# Mutations in a nanobody designed against a winged helix-turn-helix protein

Target, a winged helix-turn-helix domain-containing protein from Zetaproteobacteria (possibly a single domain of it): MSASTSQQRNEIIRMIRSKGRMSTLDARNNGIMHPAMRVKELRNQGHKIVTNWINQTDHAGIGHRIAVYTIDGGSHA

Starting binder, a nanobody (VHH) of 120 residues: QVKLQQSGGGLVQPGGSLRLSCAASESIYIDDGMGWYRQAPGNQRELVATIIRSGKTGYADSVKGRFTISRDNAKNTVYLQMNNLEPGDTAVYYCNLARETPDGGEIDYWGQGTQVTVSS

Modelled complex:
Amino acid sequence: MSASTSQQRNEIIRMIRSKGRMSTLDARNNGIMHPAMRVKELRNQGHKIVTNWINQTDHAGIGHRIAVYTIDGGSHA
Amino acid sequence: QVKLQQSGGGLVQPGGSLRLSCAASESIYIDDGMGWYRQAPGNQRELVATIIRSGKTGYADSVKGRFTISRDNAKNTVYLQMNNLEPGDTAVYYCNLARETPDGGEIDYWGQGTQVTVSS
């Protein structure tokens, strides 16, 4: 699993389009360690990525939130 | 805030093995990414192996089949078992923890670095 940042951005778009969304956990499961930075780059390139949040409870019962990324159906250049 | 303490590394002949360790000072979140990067002189730091708290792993193509990343959740520790080492594996190895911040950003914590040298 060796990928450039450009390849990682492409993989993020592919995951969102194929599955409807990608969480931070989904990204890290696919070797993308910095999904928030890749999403920032994608936004700068004109992609309409929306961040939502879901609550996650770990094995110890400690809750925290995880970002979930979707693509707004708006225009792309 | 999170401190990553590395151990292991050293000089080994081609074909040899080493095991690196990285202990985190705090508990690891389910979505935290941990891994190993390496940097040879004159090169960019490159991702070697990743692991998340659930145990799912990933590897760079250049190390698949030779390196194994693992974790001990009770000790907040991640290991890199490196087998069949080649001169091209020579680098400083860095442990990393990537954590999502509450505002939707990211922060990286880095270990101090461990030299691995493979030479005949």

The site on the target included helical residues such as Thr24, Leu25, Arg28, Ala36 and Met37, strand residues Trp53, Gln56 and His64 to Ala67, and loop residues such as Met1, Met33, His34 and His59. Nanobody numbering is sequential along the chain.

All structures and outcomes here were computed, so the effects are plausible predictions that no experiment has checked. Each round mutated the baseline, the best design up to that point, and was compared with it.

## Round 1: p.Tyr59Arg and p.Gly104Phe

Combining p.Tyr59Arg in CDR2 with p.Gly104Phe in CDR3 gave a predicted loss, and the baseline stood. Binder Tyr59 had formed a backbone-to-backbone hydrogen bond with target Met1, while Gly104 had only grazed target Ala36, Trp53 and Tyr69. The variant could not be placed reliably. A phenyl ring may have crowded the CDR3 loop, but the two effects could not be separated.

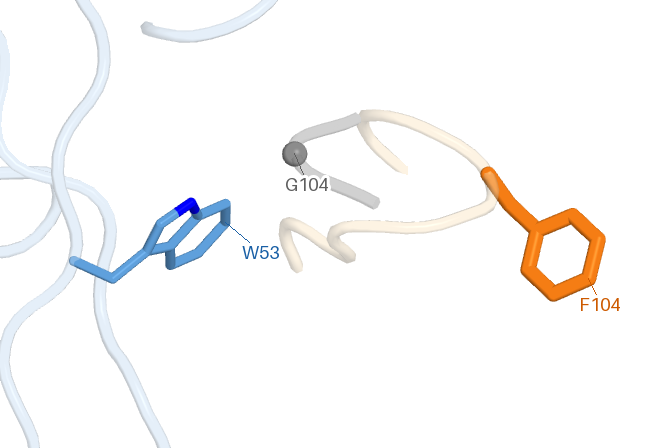
Binder p.Gly104Phe near target Trp53, overlaid on the baseline pose, with the old side chain gray, the new one orange and target residues blue. These views use one predicted model apiece and draw its polar contacts as dashes; the discussion ignores those that don't recur across predictions.

## Round 2: p.Gly35Glu and p.Asp108Ser

A predicted loss followed p.Gly35Glu in CDR1 with p.Asp108Ser in CDR3, and both were discarded. Binder Gly35 had made no consistent target contact, whereas Asp108 had packed against and hydrogen-bonded to target His34. No dependable binding mode emerged. Either removing that carboxylate or adding a charged side chain at 35 could have been responsible.

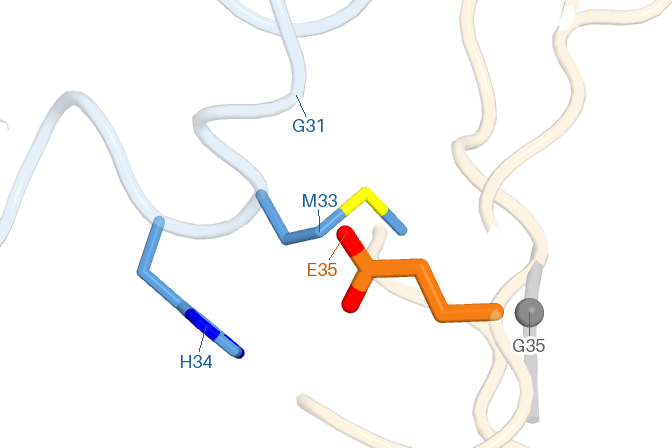
Binder p.Gly35Glu near target Gly31, Met33 and His34, overlaid on the baseline pose.

## Round 3: p.Glu106Asp

The CDR3 mutation p.Glu106Asp produced a predicted gain and entered the baseline. Like the glutamate, binder Asp106 formed a salt bridge with target Arg28, packed against His34 and Ala36, and hydrogen-bonded to the backbone of Ala36 and Met37. Packing on target Pro35 disappeared, and binder Arg53 acquired a hydrogen bond to target His59. Backbone amides at the start of a helix are good partners for a carboxylate, and the shorter side chain may have reached them with less flexibility to give up.

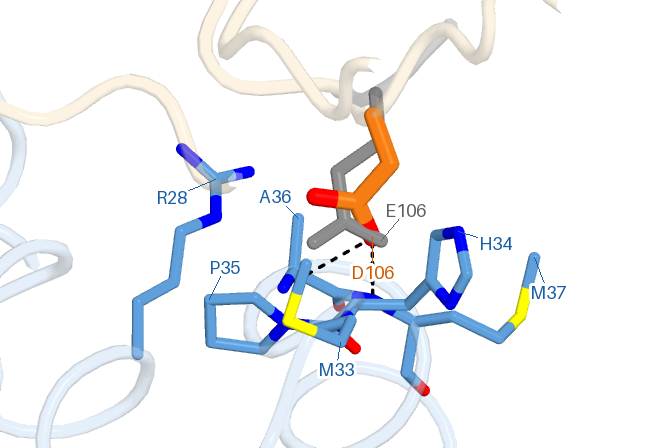
Binder p.Glu106Asp with target Arg28 and Met33 to Met37.

## Round 4: p.Asp106Tyr

With p.Asp106Tyr, the outcome was a large predicted loss, so aspartate stayed. The binder's pose became uncertain. A bulky, neutral phenol could not form the salt bridge with target Arg28 and was probably a poor substitute for the carboxylate at the backbone of Ala36 and Met37.

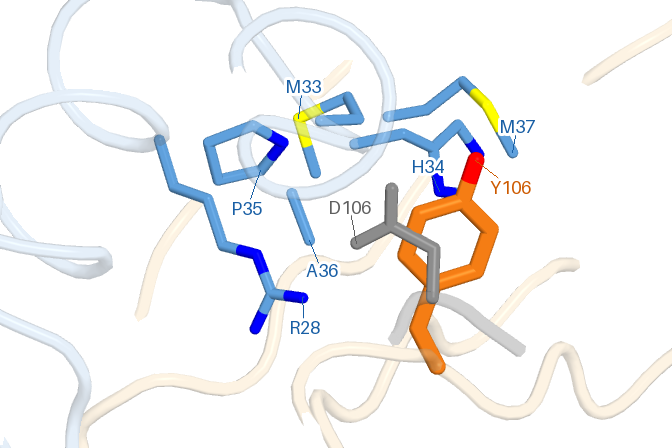
Binder p.Asp106Tyr with target Arg28 and Met33 to Met37.

## Round 5: p.Gly104Asn and p.Asp106Arg

Together, p.Gly104Asn and p.Asp106Arg caused a large predicted loss and were dropped. No reliable complex was obtained. Arginine at binder position 106 would put a positive charge near target Arg28 and offer hydrogen-bond donors where the target backbone had engaged an acceptor. Asparagine at 104, where glycine had skimmed the target, may also have contributed.

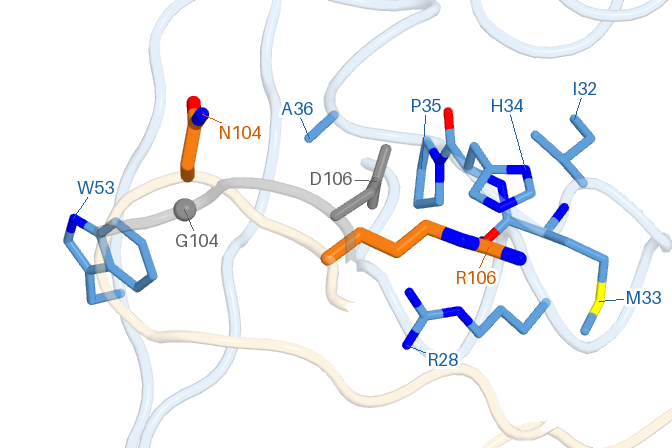
Binder p.Asp106Arg and p.Gly104Asn near target Arg28, His34, Ala36 and Trp53, overlaid on the baseline pose.

## Round 6: p.Tyr29Phe

In CDR1, p.Tyr29Phe left the prediction essentially unchanged and was not adopted. Binder Phe29 rested against target His64 as the tyrosine had, suggesting that the hydroxyl added little.

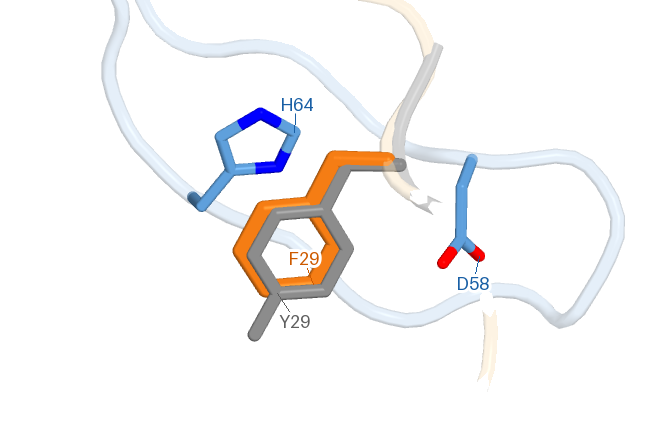
Binder p.Tyr29Phe with target Asp58 and His64.

## Round 7: p.Asp31Glu

A predicted gain came from p.Asp31Glu in CDR1, which was carried forward. Both residues packed against target Leu25, His64 and Ile66, hydrogen-bonded to His64, and used their own backbone to bond with Arg28. The unchanged contacts did not explain the gain, although the extra methylene may have fitted better beside the leucine and isoleucine.

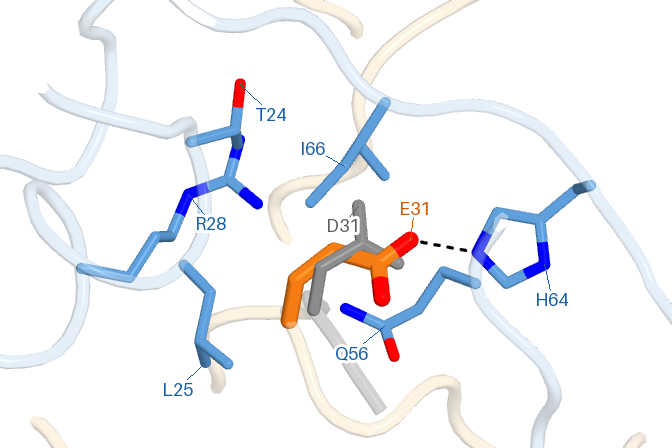
Binder p.Asp31Glu with target Thr24, Leu25, Arg28, Gln56, His64 and Ile66.

## Round 8: p.Gly104Trp

On its own, p.Gly104Trp led to a large predicted loss, and glycine was retained. The faint contacts of binder Gly104 with target Ala36, Trp53 and Tyr69 gave way to an ill-defined pose. There may have been no room for an indole, or the loop may have needed a backbone conformation that glycine adopts most easily.

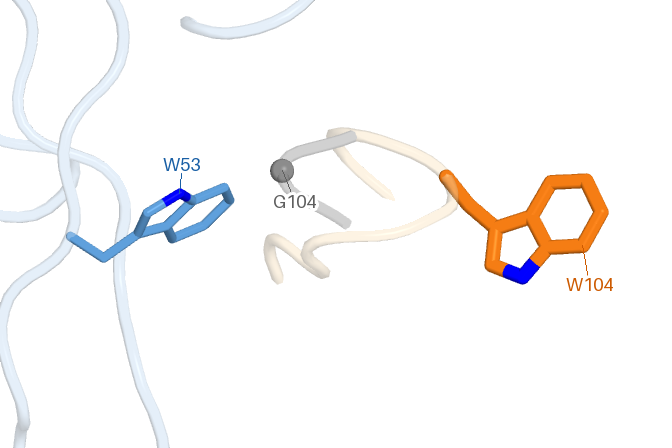
Binder p.Gly104Trp near target Trp53, overlaid on the baseline pose.

## Round 9: p.Tyr29Arg and p.Gly104Trp

Pairing p.Tyr29Arg with p.Gly104Trp also yielded a large predicted loss, leaving the baseline in place. Binder Tyr29 had packed against target Asp58 and His64, but the variant's contacts could not be assigned with confidence. Because Trp104 alone had done comparable damage, the round revealed little about Arg29.

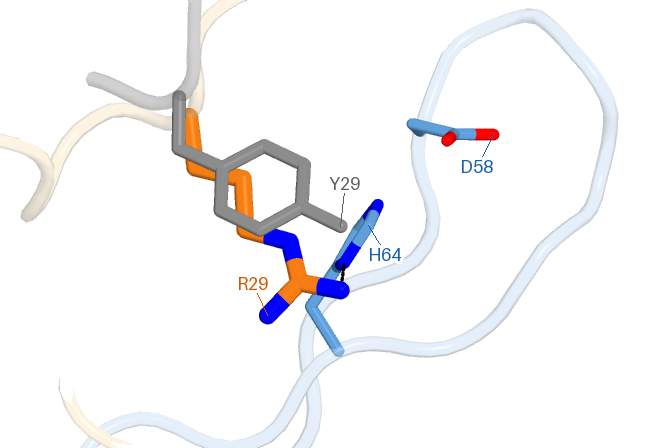
Binder p.Tyr29Arg with target Asp58 and His64.

## Round 10: p.Tyr29Arg and p.Arg99Ser

Combining p.Tyr29Arg with the CDR3 mutation p.Arg99Ser brought a large predicted gain, and both joined the baseline. Binder Arg29 kept the packing on target His64 but not on Asp58. Binder Arg99 had scarcely reached target Arg28, whereas Ser99 hydrogen-bonded to it through its own backbone. Removing a long cation near Arg28 may have eased repulsion and let the loop settle, but neither mutation was tested alone.

The gain came despite binder Glu100 losing its packing on target Ala67 and binder Asp106 losing its salt bridge with Arg28. That salt bridge thus appeared dispensable in this setting.

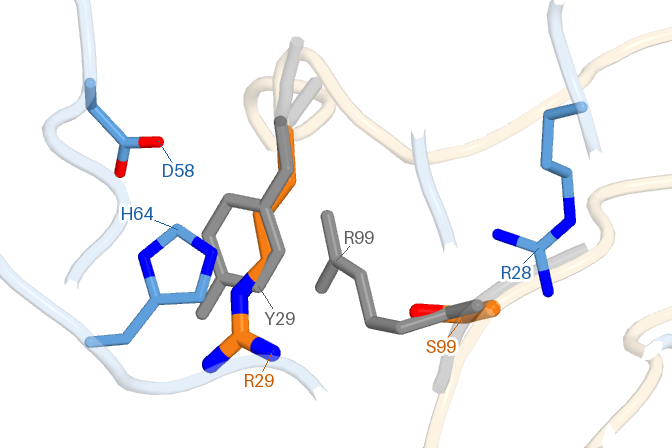
Binder p.Tyr29Arg and p.Arg99Ser with target Arg28, Asp58 and His64.

## Round 11: p.Gly58Ile

The CDR2 mutation p.Gly58Ile was about neutral in the prediction and was not kept. Binder Gly58 had only brushed target Met1, while Ile58 packed against Met1 and Gly31. However, binder Leu47 and Thr50 lost their packing on Met1, and Ile52 exchanged packing on target Asn29 for Met33. The added bulk seemed to redistribute contact without improving it.

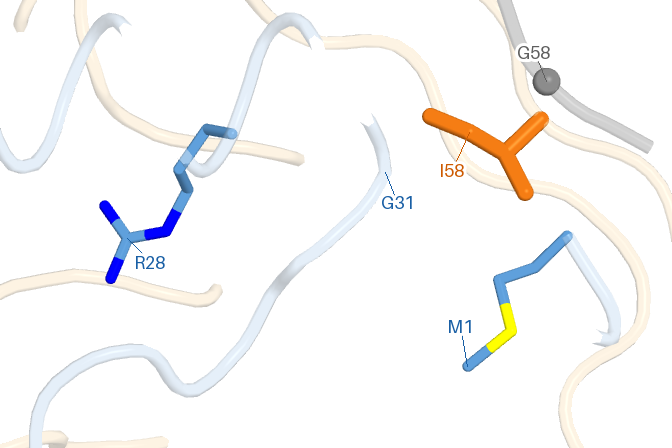
Binder p.Gly58Ile with target Met1, Arg28 and Gly31.

## Round 12: p.Gly104Trp

Introduced into the updated baseline, p.Gly104Trp again gave a large predicted loss and was rejected. Binder Gly104 had still lain just within reach of target Ala36, Trp53 and Tyr69, and the tryptophan variant again lacked a trustworthy pose. Arg29 and Ser99 had apparently not made this position more accommodating.

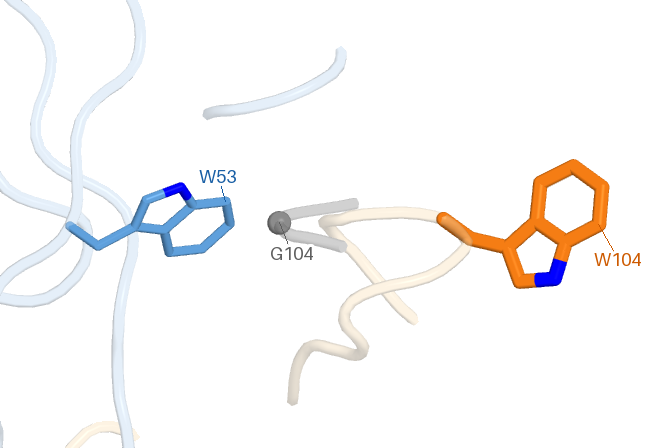
Binder p.Gly104Trp near target Trp53, overlaid on the baseline pose.

## Round 13: p.Asp106His

The result of p.Asp106His was a large predicted loss, and the baseline held. Binder Asp106 had packed against target His34 and Ala36 and bonded to the backbone of Ala36 and Met37; with histidine, the docking became unreliable. Since the salt bridge was already absent, the loss pointed to the value of a compact, charged acceptor at this helix end.

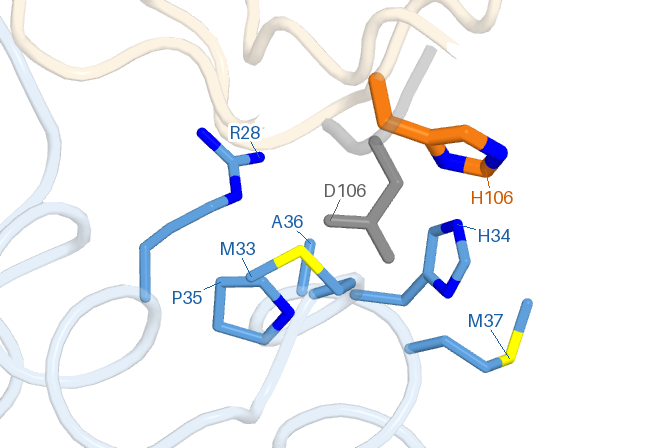
Binder p.Asp106His near target Arg28 and Met33 to Met37, overlaid on the baseline pose.

## Round 14: p.Arg29Lys and p.Asp106Glu

The pair p.Arg29Lys and p.Asp106Glu incurred a large predicted loss and was set aside. Binder Lys29 still packed against target His64, but Glu106 touched only His34, without the bonds to the Ala36 and Met37 backbone. The pose shifted, and the binder also lost Thr50 packing on target Met1 and the hydrogen bonds from Lys56 to Asn29 and from Ala98 to Arg28.

The longer acid may have fitted the remodelled loop poorly, in line with the preference seen in round 3. Glutamate had made those backbone bonds in the starting design, however, and a contribution from Lys29 could not be excluded.

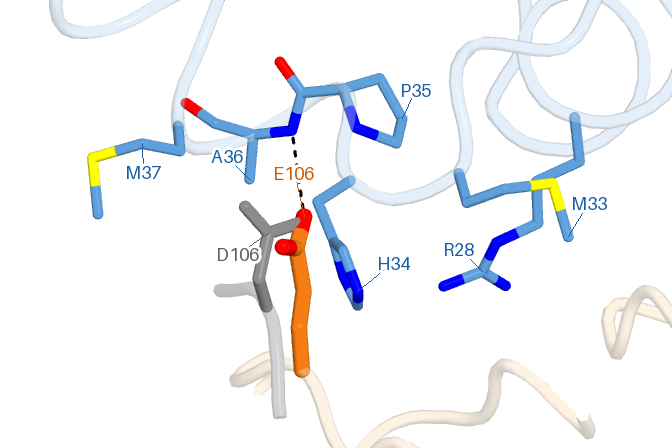
Binder p.Asp106Glu with target Arg28 and Met33 to Met37.

## Round 15: p.Arg53Gly

Little predicted change accompanied p.Arg53Gly in CDR2, so arginine remained. Binder Arg53 had packed against and hydrogen-bonded to target His59, which glycine hardly reached. Binder Ile30 now packed on His59 and Ser54 bonded to target Asn29, while Thr50 lost its packing on Met1. Neighboring residues may have compensated for the missing side chain.

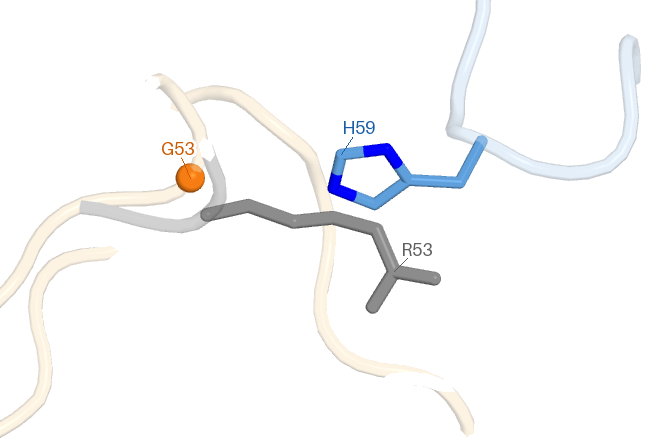
Binder p.Arg53Gly with target His59.

## Round 16: p.Ile30Thr

The prediction for p.Ile30Thr in CDR1 was roughly level with the baseline, which was retained. Binder Thr30 preserved the packing on target Gln56 and added a hydrogen bond to the backbone of Thr57. That bond may merely have offset the cost of desolvating a hydroxyl and losing some nonpolar surface.

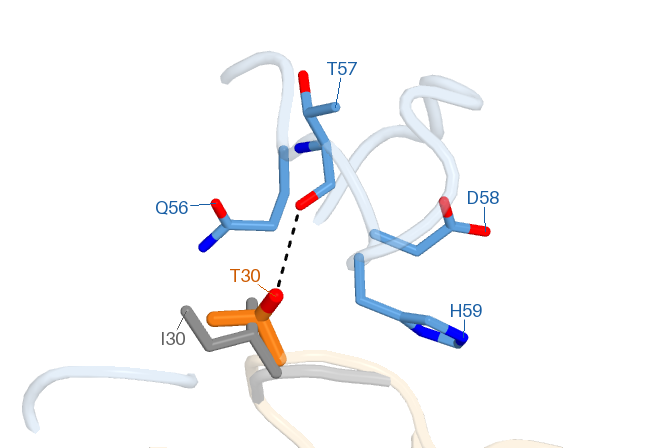
Binder p.Ile30Thr with target Gln56 to His59.

## Round 17: p.Gly58Ile and p.Gly104Trp

A large predicted loss resulted from p.Gly58Ile with p.Gly104Trp, and neither was kept. Binder Ile58 packed against target Gly31, but Trp104 found no lasting contact. Binder Glu31, Ile52 and Glu100 gained packing on target Thr24, Met33 and Trp53, respectively, while Leu47 and Thr50 lost Met1 and Ile52 lost Asn29. As Ile58 alone had been neutral and Trp104 alone harmful, the tryptophan was the likely cause.

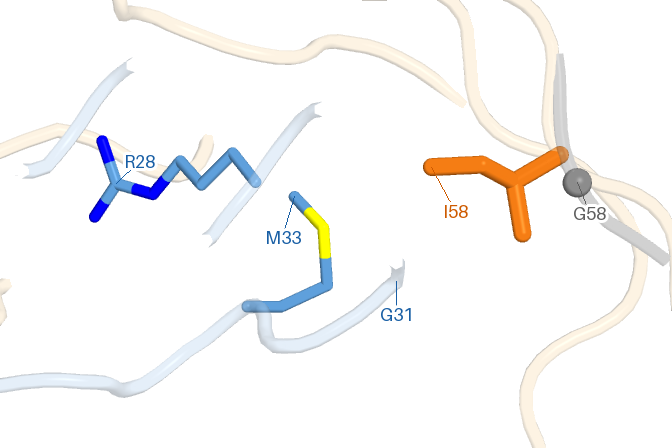
Binder p.Gly58Ile with target Arg28, Gly31 and Met33.

## Round 18: p.Gly58Asp

No appreciable predicted gain or loss followed p.Gly58Asp, and the baseline was unchanged. Binder Asp58 traded glycine's marginal contact with target Met1 for an equally marginal one with Ser2. Together with the isoleucine result, this suggested a tolerant position at the rim of the interface.

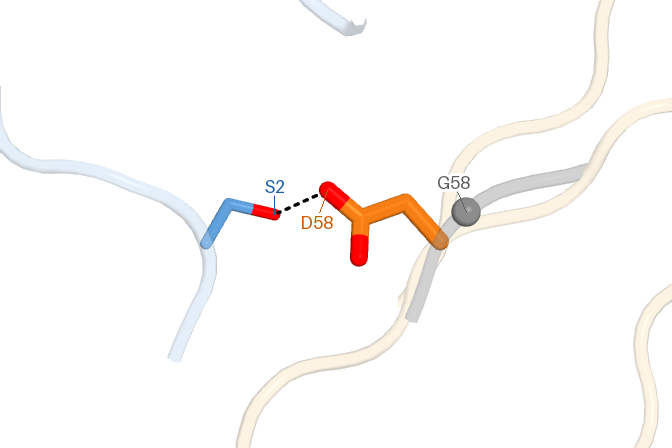
Binder p.Gly58Asp with target Ser2.

## The final design and what the predictions favored

The best design came from round 10 and carried p.Tyr29Arg, p.Asp31Glu, p.Arg99Ser and p.Glu106Asp. It showed a large predicted gain over the start, with a confidently modelled interface.

Final binder: QVKLQQSGGGLVQPGGSLRLSCAASESIRIEDGMGWYRQAPGNQRELVATIIRSGKTGYADSVKGRFTISRDNAKNTVYLQMNNLEPGDTAVYYCNLASETPDGGDIDYWGQGTQVTVSS

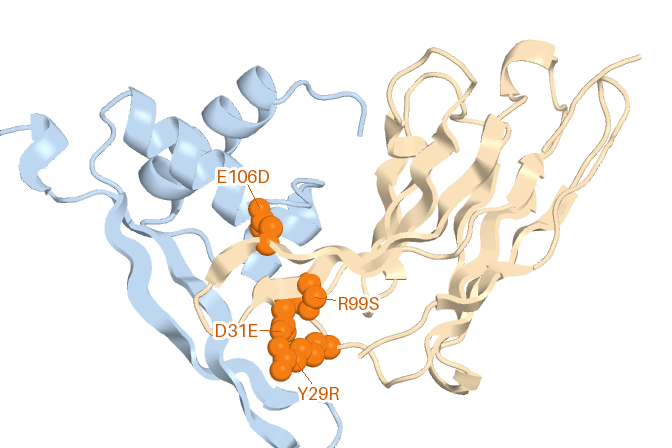
The whole final complex, with the target pale blue, the binder pale orange and side chains that differ from the start as orange spheres.

The predictions favored a short carboxylate at binder position 106, bonded to the backbone of target Ala36 and Met37, and the longer glutamate at 31, lying against target Leu25, His64 and Ile66. Target Arg28 was held by the binder backbone at 31, 98 and 99. Serine at 99 and arginine at 29 were favored as a pair.

Other modelled contacts came from binder Glu100 with target Thr24 and Ala67, Pro102 with Arg65, and Asp108 with His34, although none was tested alone. Positions 30, 53 and 58 tolerated the mutations tried without benefiting.

Overall, the predictions favored keeping glycine at binder position 104, where tryptophan was consistently harmful and phenylalanine and asparagine appeared only in losing pairs. They also favored avoiding aromatic residues, and probably positively charged ones, at 106.